Researcher: The target is an ATP-dependent DNA helicase from an unclassified Synechococcus, possibly just one domain of it.

Target sequence: MMDRVLRQLANWPMSKVDLSRGLGQKTVSGQLNKVIRLLLADGSIGYTIPAKPRSRLQRYRLTDKGRGAVRQRRNMDASREETP

Starting minibinder: HKTNEEIEKEEKKIFEKNPKKAEKLEKELKKILYPLFKKLAKGEIDGYKFMDILYEKFIKKLSDKFEDIMAYPLSLKQILKRYKEFLKKEGLQ

In silico complex, binder last:
Amino acid sequence: MMDRVLRQLANWPMSKVDLSRGLGQKTVSGQLNKVIRLLLADGSIGYTIPAKPRSRLQRYRLTDKGRGAVRQRRNMDASREETP
Amino acid sequence: HKTNEEIEKEEKKIFEKNPKKAEKLEKELKKILYPLFKKLAKGEIDGYKFMDILYEKFIKKLSDKFEDIMAYPLSLKQILKRYKEFLKKEGLQ
Repeated sequence: MMDRVLRQLANWPMSKVDLSRGLGQKTVSGQLNKVIRLLLADGSIGYTIPAKPRSRLQRYRLTDKGRGAVRQRRNMDASREETP
Repeated sequence: HKTNEEIEKEEKKIFEKNPKKAEKLEKELKKILYPLFKKLAKGEIDGYKFMDILYEKFIKKLSDKFEDIMAYPLSLKQILKRYKEFLKKEGLQ
């Protein structure tokens, strides 16, 4: 799940509802909430509007660390798929 | 335990509750969105830069007046819907 959350955020900042829909969920799951908390604590994601934490416009976004994590996962996947 | 669809319907209800206020927000959002849509379509900005500029302009000018109703029209789903409509109208897609 964590990998899919990071990949979705690569293109656009997203709300929990946006992420939940991209995972094929009808509701925001407890597992998704846990993944988001871990990614926030790890510094891989942050907020689009940190000055207004309760804003209804608030979305999650990749940090520079999160972008590096997405690149690293892509490199690992590409290596596995490039077997001769 | 609200579904993602129930949340969207509630936000839409809030937006539609005051039609005059909603119309004012729509007009102001078009003024901000259409120049940004042009840049996005030309590849001059990506989705992240688009959202950064949109939020900066919206927060600076509009958010205090429209905070209560803005969640629906500024959702990613509605922004992308407007972008697709913009591309079709401009003959870019």

All structures and binding effects here are predicted from modelled interfaces, not measured.

Is the variant with E16->K, M51->I and Q78->E predicted to be the better binder?

Modeller: Yes, predicted better, so it becomes the parent sequence. In binder helix 3, the branched I51 keeps methionine's packing on target W12 and P13 and adds R59. Neither K16 nor E78 makes a steady contact, but salt bridges appear from binder E11 to target R56 and binder E67 to target K52. No single edit can take the credit.

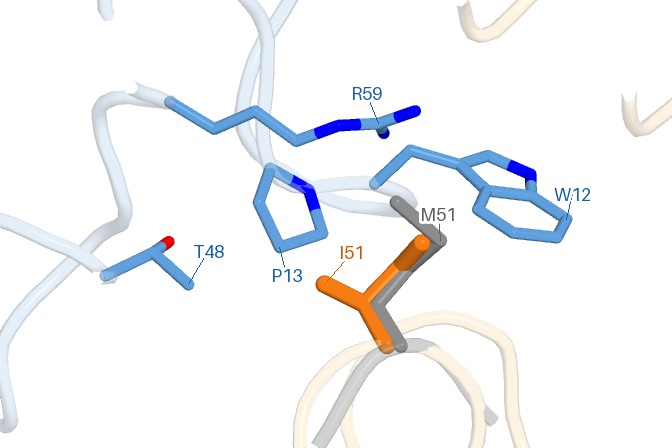
M51->I beside target W12, P13, T48 and R59, with the old side chain gray, the new one orange and target residues blue. Each close-up shows one of several predicted models, with close polar atoms joined by dashes; the discussion ignores those that don't recur across predictions.

Researcher: Should I expect L76->G to leave binding intact, or change it?

Modeller: Expect a large change for the worse. L76, in binder helix 5, rests against target W12, M14 and D18, and with glycine there is no reliable pose. Removing the side chain probably empties a hydrophobic contact and may also loosen the helix.

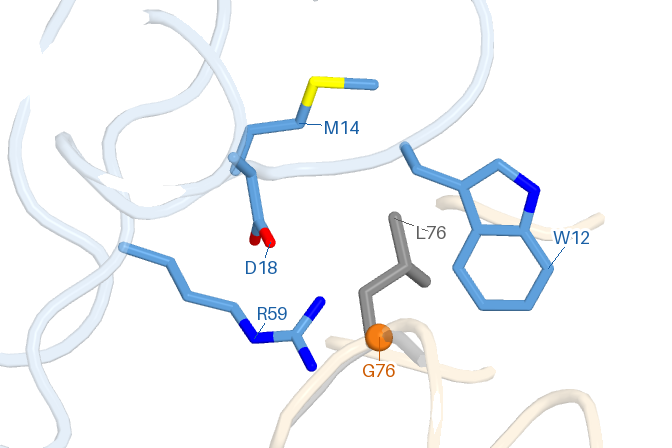
L76->G laid onto the parent's pose, near target W12, M14, D18 and R59.

Researcher: If the binder carried N4->Y, I51->Y and A71->S, would binding get stronger?

Modeller: No, it is predicted to weaken. In binder helix 1, Y4 still lies against target V17, R21 and K26, but gives up T27 and most of asparagine's hydrogen bonds. Y51 keeps target W12 and P13 but loses R59, while position 71 only grazes the target either way. The rings may fit poorly, though neither is tested alone.

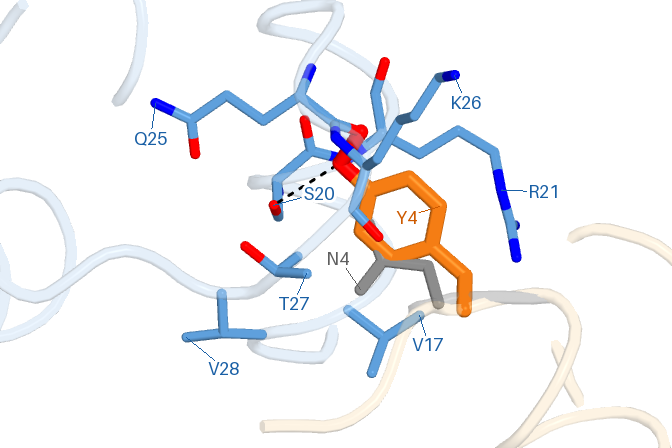
N4->Y among target V17, S20, R21, K26 and T27.

Researcher: Does Y48->D make a better predicted binder?

Modeller: No, predicted far worse. Y48, in binder helix 3, hydrogen bonds to the backbone of target L9 and L62 and packs against L9, N11, W12, P13 and R61. Aspartate trades all that for a salt bridge with target R67. The site seems to need a large ring with a polar tip.

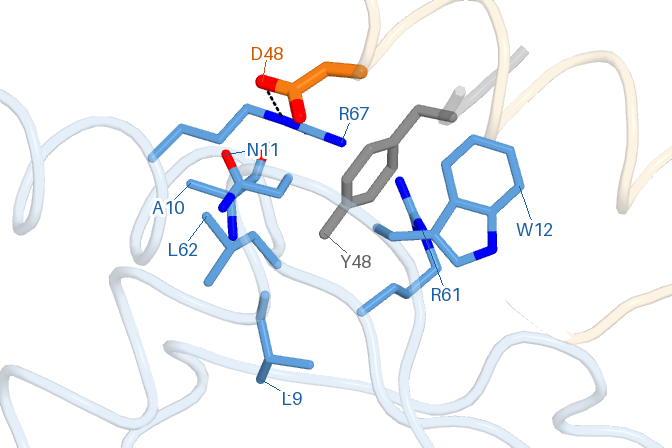
Y48->D with target L9, N11, W12, R61, L62 and R67.

Researcher: Would E11->D, S75->D and I79->Y together change binding?

Modeller: Yes, for the worse in the prediction. Binder D11 keeps the salt bridge to target R56, and Y79 gains contact with target W12. But D75, in a binder loop, puts a negative charge near target D18, and binder Y48 loses its hydrogen bond to target L9. Repulsion is plausible, but the edits aren't separated.

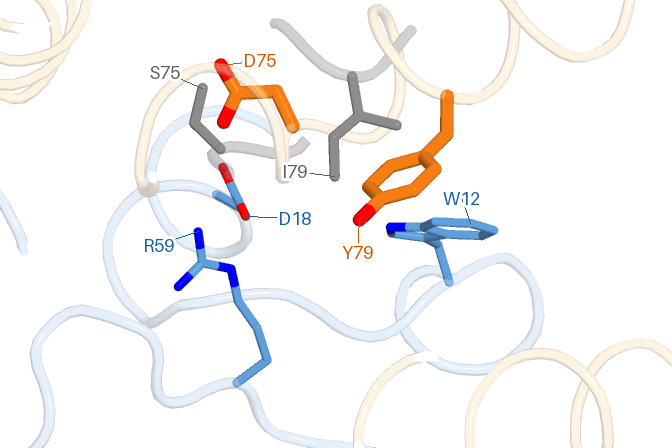
S75->D and I79->Y near target W12, D18 and R59.

Researcher: Would binding get stronger with Y55->Q?

Modeller: No, it is expected to stay about the same, and the parent sequence stays. In binder helix 3, tyrosine touches target T48, I49, L57 and R59. Glutamine keeps I49 and the hydrogen bond to L57's backbone, and also hydrogen bonds to T48. Salt bridges from binder E11 and D52 drop out too, yet the polar contacts seem to suffice.

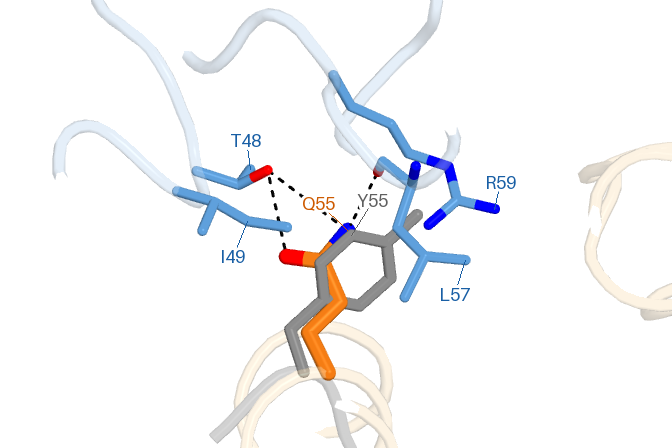
Y55->Q beside target T48, I49, L57 and R59.

Researcher: Is the F50->L variant predicted to bind better?

Modeller: No, predicted comparable, so it isn't kept. Both side chains pack on target W12 from binder helix 3, although neighbouring I51 loses target R59. Position 50 apparently doesn't need an aromatic ring.

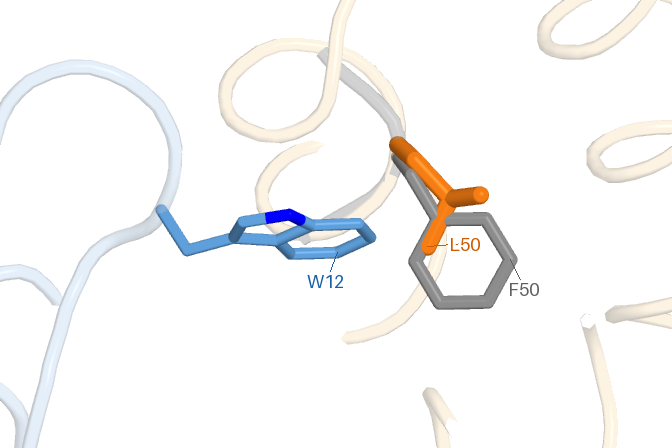
F50->L next to target W12.

Researcher: Should I expect N4->S, I51->Q and E67->A to leave binding intact?

Modeller: No, expect it to be much worse. Binder S4 retains only a backbone hydrogen bond with target K26, and Q51 loses target R59. In binder helix 4, A67 exchanges the salt bridge with target K52 for a backbone hydrogen bond to R56. Binder Y55 also sheds contacts, so the losses span several patches.

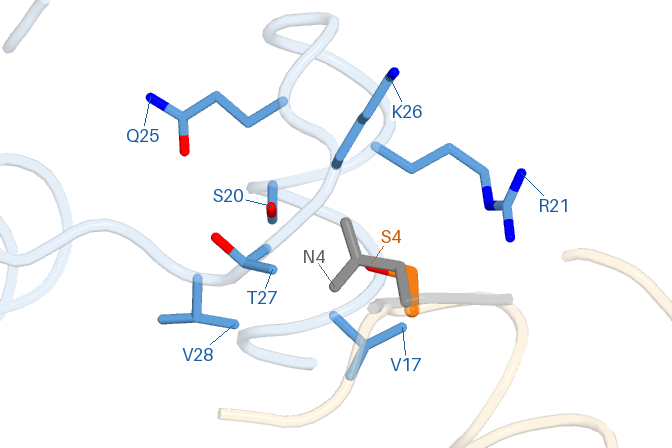
N4->S among target V17, S20, R21, K26 and T27.

Researcher: If the binder carried only I51->Q, would binding strengthen?

Modeller: No, the prediction is weaker binding. Glutamine still meets target W12 and P13 but not R59, and binder Y55 lets go of target L57 and R59. A polar amide probably suits this nonpolar surface less well. The drop is smaller than with the triple edit, suggesting that N4->S, E67->A or both add a cost.

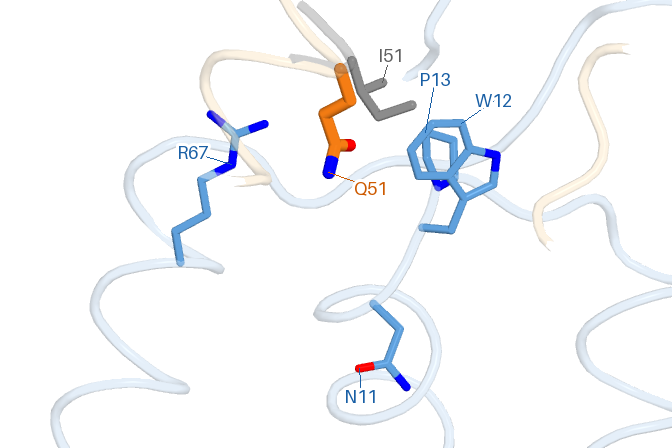
I51->Q near target N11, W12, P13 and R67, with the old binder laid onto the new pose.

Researcher: Is L76->V predicted to make the better binder?

Modeller: No, predicted worse. Valine keeps target D18 but loses W12 and M14. It is hydrophobic, but being one carbon shorter than leucine, it likely can't reach them.

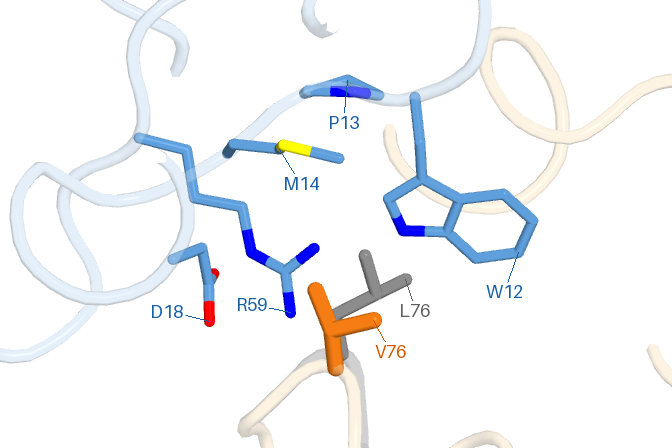
L76->V with target W12, P13, M14 and D18.

Researcher: Should I expect N4->L to leave binding intact, or change it?

Modeller: Expect a change for the better, and this is the new parent sequence. Leucine gives up most of asparagine's hydrogen bonds but keeps the backbone one with target K26, and packs against V17, S20, R21, K26 and T27. Polar residues offer nonpolar surface too, as along the stems of arginine and lysine. A medium hydrophobic side chain seems to fit it well.

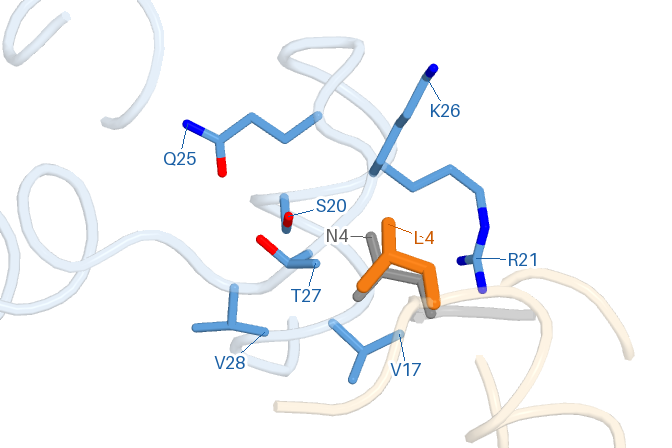
N4->L among target V17, S20, R21, K26 and T27.

Researcher: Would L76->A strengthen binding?

Modeller: No, it is predicted to weaken it. Alanine touches only target D18, adding a backbone hydrogen bond there. Binder L40 and L80 also come away from target W12, which suggests that L76 supports a whole cluster around that tryptophan.

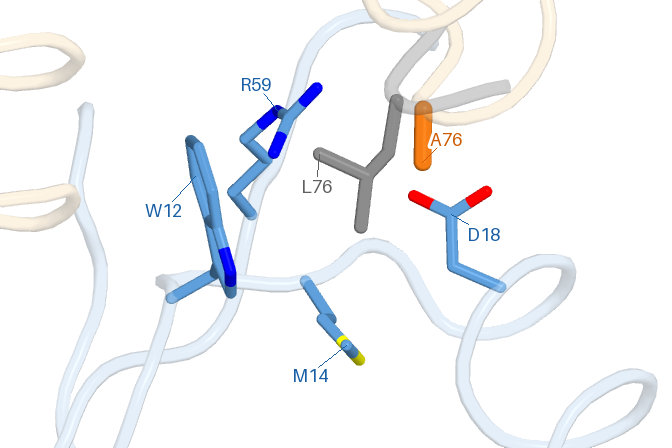
L76->A near target W12, M14, D18 and R59.

Researcher: Is the F50->W variant predicted to be better?

Modeller: No, predicted much worse. Tryptophan still touches target W12, but binder I51 loses target R59 and binder L74 loses target L57. Those losses hardly explain so large a drop. Since leucine is tolerated here, I infer that the bigger ring crowds its surroundings.

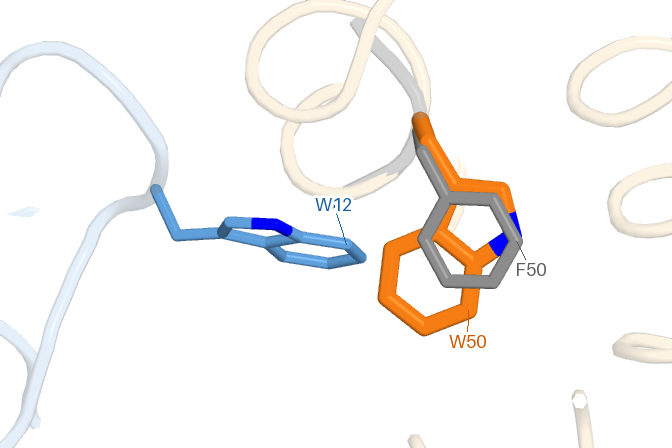
F50->W next to target W12.

Researcher: What should I expect from G47->T, L76->Y and L80->F?

Modeller: A large predicted change for the worse. In binder helix 3, T47 gains a hydrogen bond to target N11's backbone and packs on W12. But Y76 keeps only W12, losing M14 and D18, and both F80 and binder L40 lose W12. Three enlargements may overfill this region, though I can't apportion the blame.

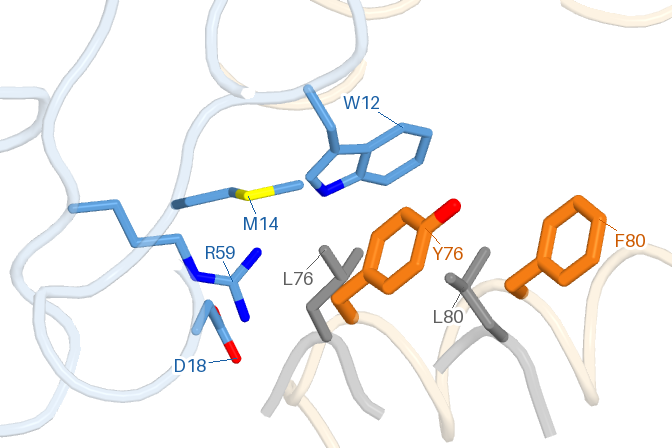
L76->Y and L80->F near target W12, M14, D18 and R59.

Researcher: If the binder carried L87->K, would binding get stronger?

Modeller: No, predicted binding stays about the same, and the edit isn't kept. Neither residue makes a steady target contact from this part of binder helix 5, which fits the lack of effect.

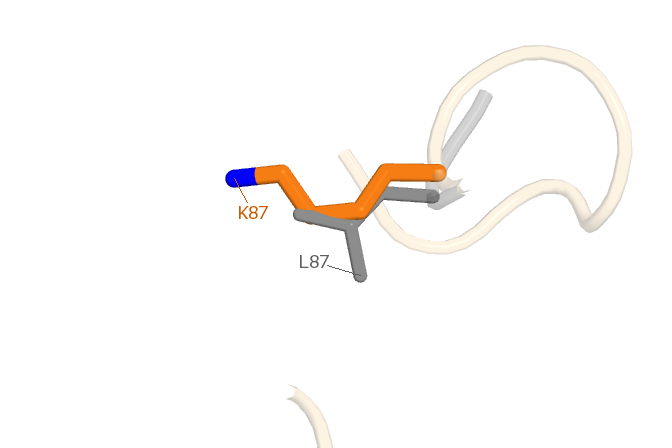
L87->K, with no target residue close enough to be drawn.

Researcher: Is D52->A predicted to bind better?

Modeller: No, predicted worse. D52, in binder helix 3, forms a salt bridge with target R61. Alanine makes no steady contact, and binder Y55 stops packing on target R59. An acid seems useful near these arginines, although Y55->Q loses the same bridge at no evident cost, so the bridge may not be the whole explanation.

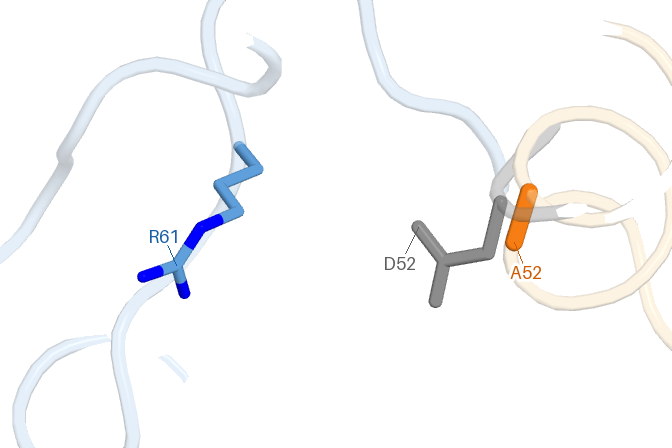
D52->A opposite target R61.

Researcher: Would L4->N, E11->I and I51->R leave binding intact?

Modeller: No, predicted binding is far worse, and the pose shifts. Binder N4 leaves its patch for target P13 and D18, I11 loses the salt bridge to target R56, and R51 only brushes target A10 and N11. Asparagine sits in the usual patch in earlier designs, so I suspect the other edits, particularly a positive R51 near target R59. That remains an inference.

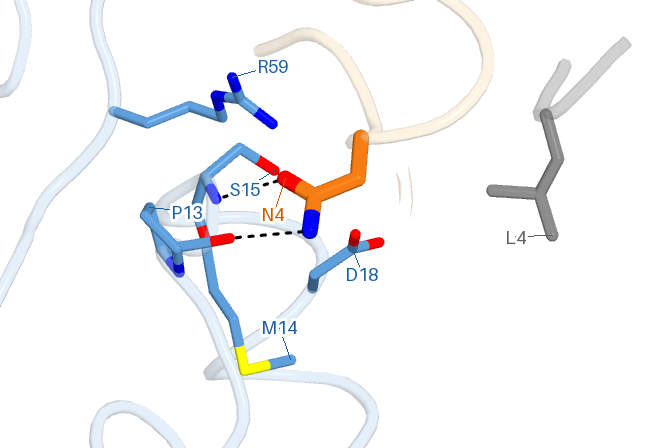
L4->N near target P13, M14, S15 and D18, with the old binder laid onto the new pose.

Researcher: Would binding get stronger with F66->E?

Modeller: Yes, it is predicted to strengthen, making this the parent sequence. Neither residue at position 66, in binder helix 4, steadily touches the target. Nearby, binder D64 gains a salt bridge with target K52, and binder E67 hydrogen bonds to target S55 and packs on L57. Binder Y55 meanwhile loses target T48 and L57. The effect looks indirect, perhaps from the helix settling differently or from extra negative charge near a basic loop.

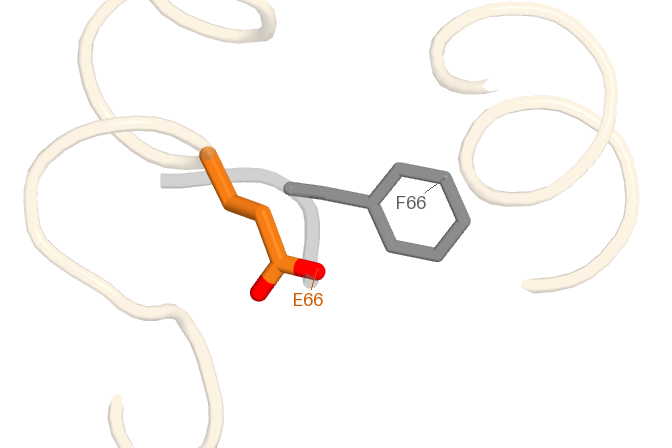
F66->E, with no target residue close enough to be drawn.

Researcher: Is the L76->R variant predicted to be the better binder?

Modeller: No, predicted worse. Arginine touches target M14 and D18 but loses W12, and makes no salt bridge with D18. Binder K77 moves off target R21, losing both packing and a like-charge pairing. Length alone apparently can't replace leucine's hydrophobic fit.

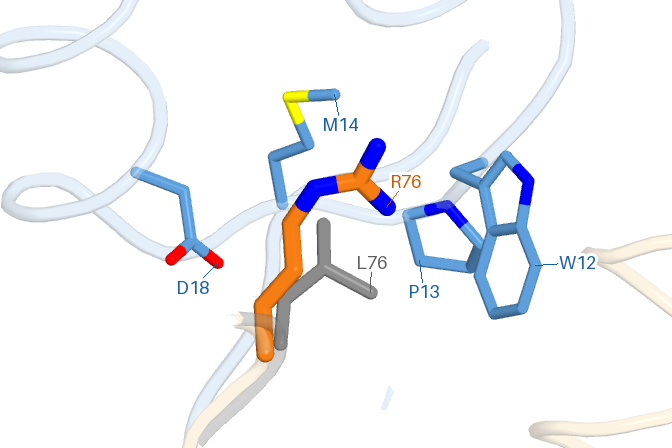
L76->R with target W12, P13, M14 and D18.

Researcher: Which design is best overall?

Modeller: The one carrying N4->L, E16->K, M51->I, F66->E and Q78->E. It is predicted to bind far better than the start, with a confidently modelled interface.

Final sequence: HKTLEEIEKEEKKIFKKNPKKAEKLEKELKKILYPLFKKLAKGEIDGYKFIDILYEKFIKKLSDKEEDIMAYPLSLKEILKRYKEFLKKEGLQ

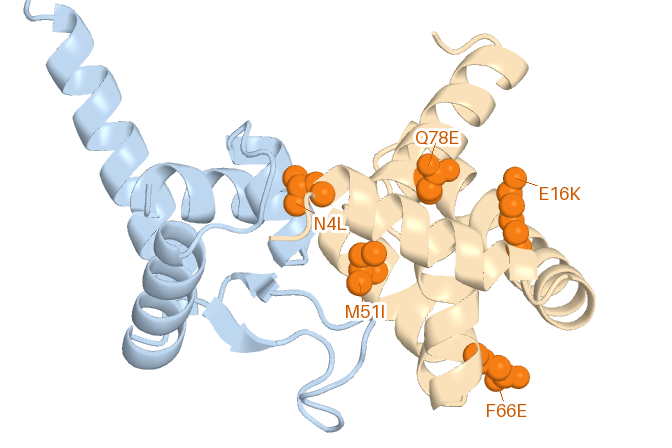
The whole final complex, with the target pale blue, the binder pale orange and side chains that differ from the start as orange spheres.

Researcher: What does this target want from a binder?

Modeller: The predictions favor a closely fitted hydrophobic cluster around target W12 and P13, made from binder L40, Y48, F50, I51, L76 and L80. Tyrosine at 48 supplies both packing and hydrogen bonds to the target's backbone. Position 76 favors leucine, the only residue tried that reaches target W12, M14 and D18 together. Position 50 takes phenylalanine or leucine, and 51 favors a nonpolar residue such as isoleucine. At a second patch, around target V17, R21 and K26, binder position 4 favors leucine.

Acidic side chains appear to suit the basic surface nearby. Binder D64 and E67 pair with target K52, and D68 with target R56. E66 helps without direct contact, and aspartate beats alanine at 52, even though its salt bridge is absent from the final model. Positions 55 and 87 tolerate the polar replacements tried.

The predictions argue against shrinking or charging L76, swapping Y48 for an acid, and putting tryptophan at 50 or glutamine at 51. Less certainly, because the evidence comes from combined edits, they also disfavor an acid near target D18 and added bulk around target W12.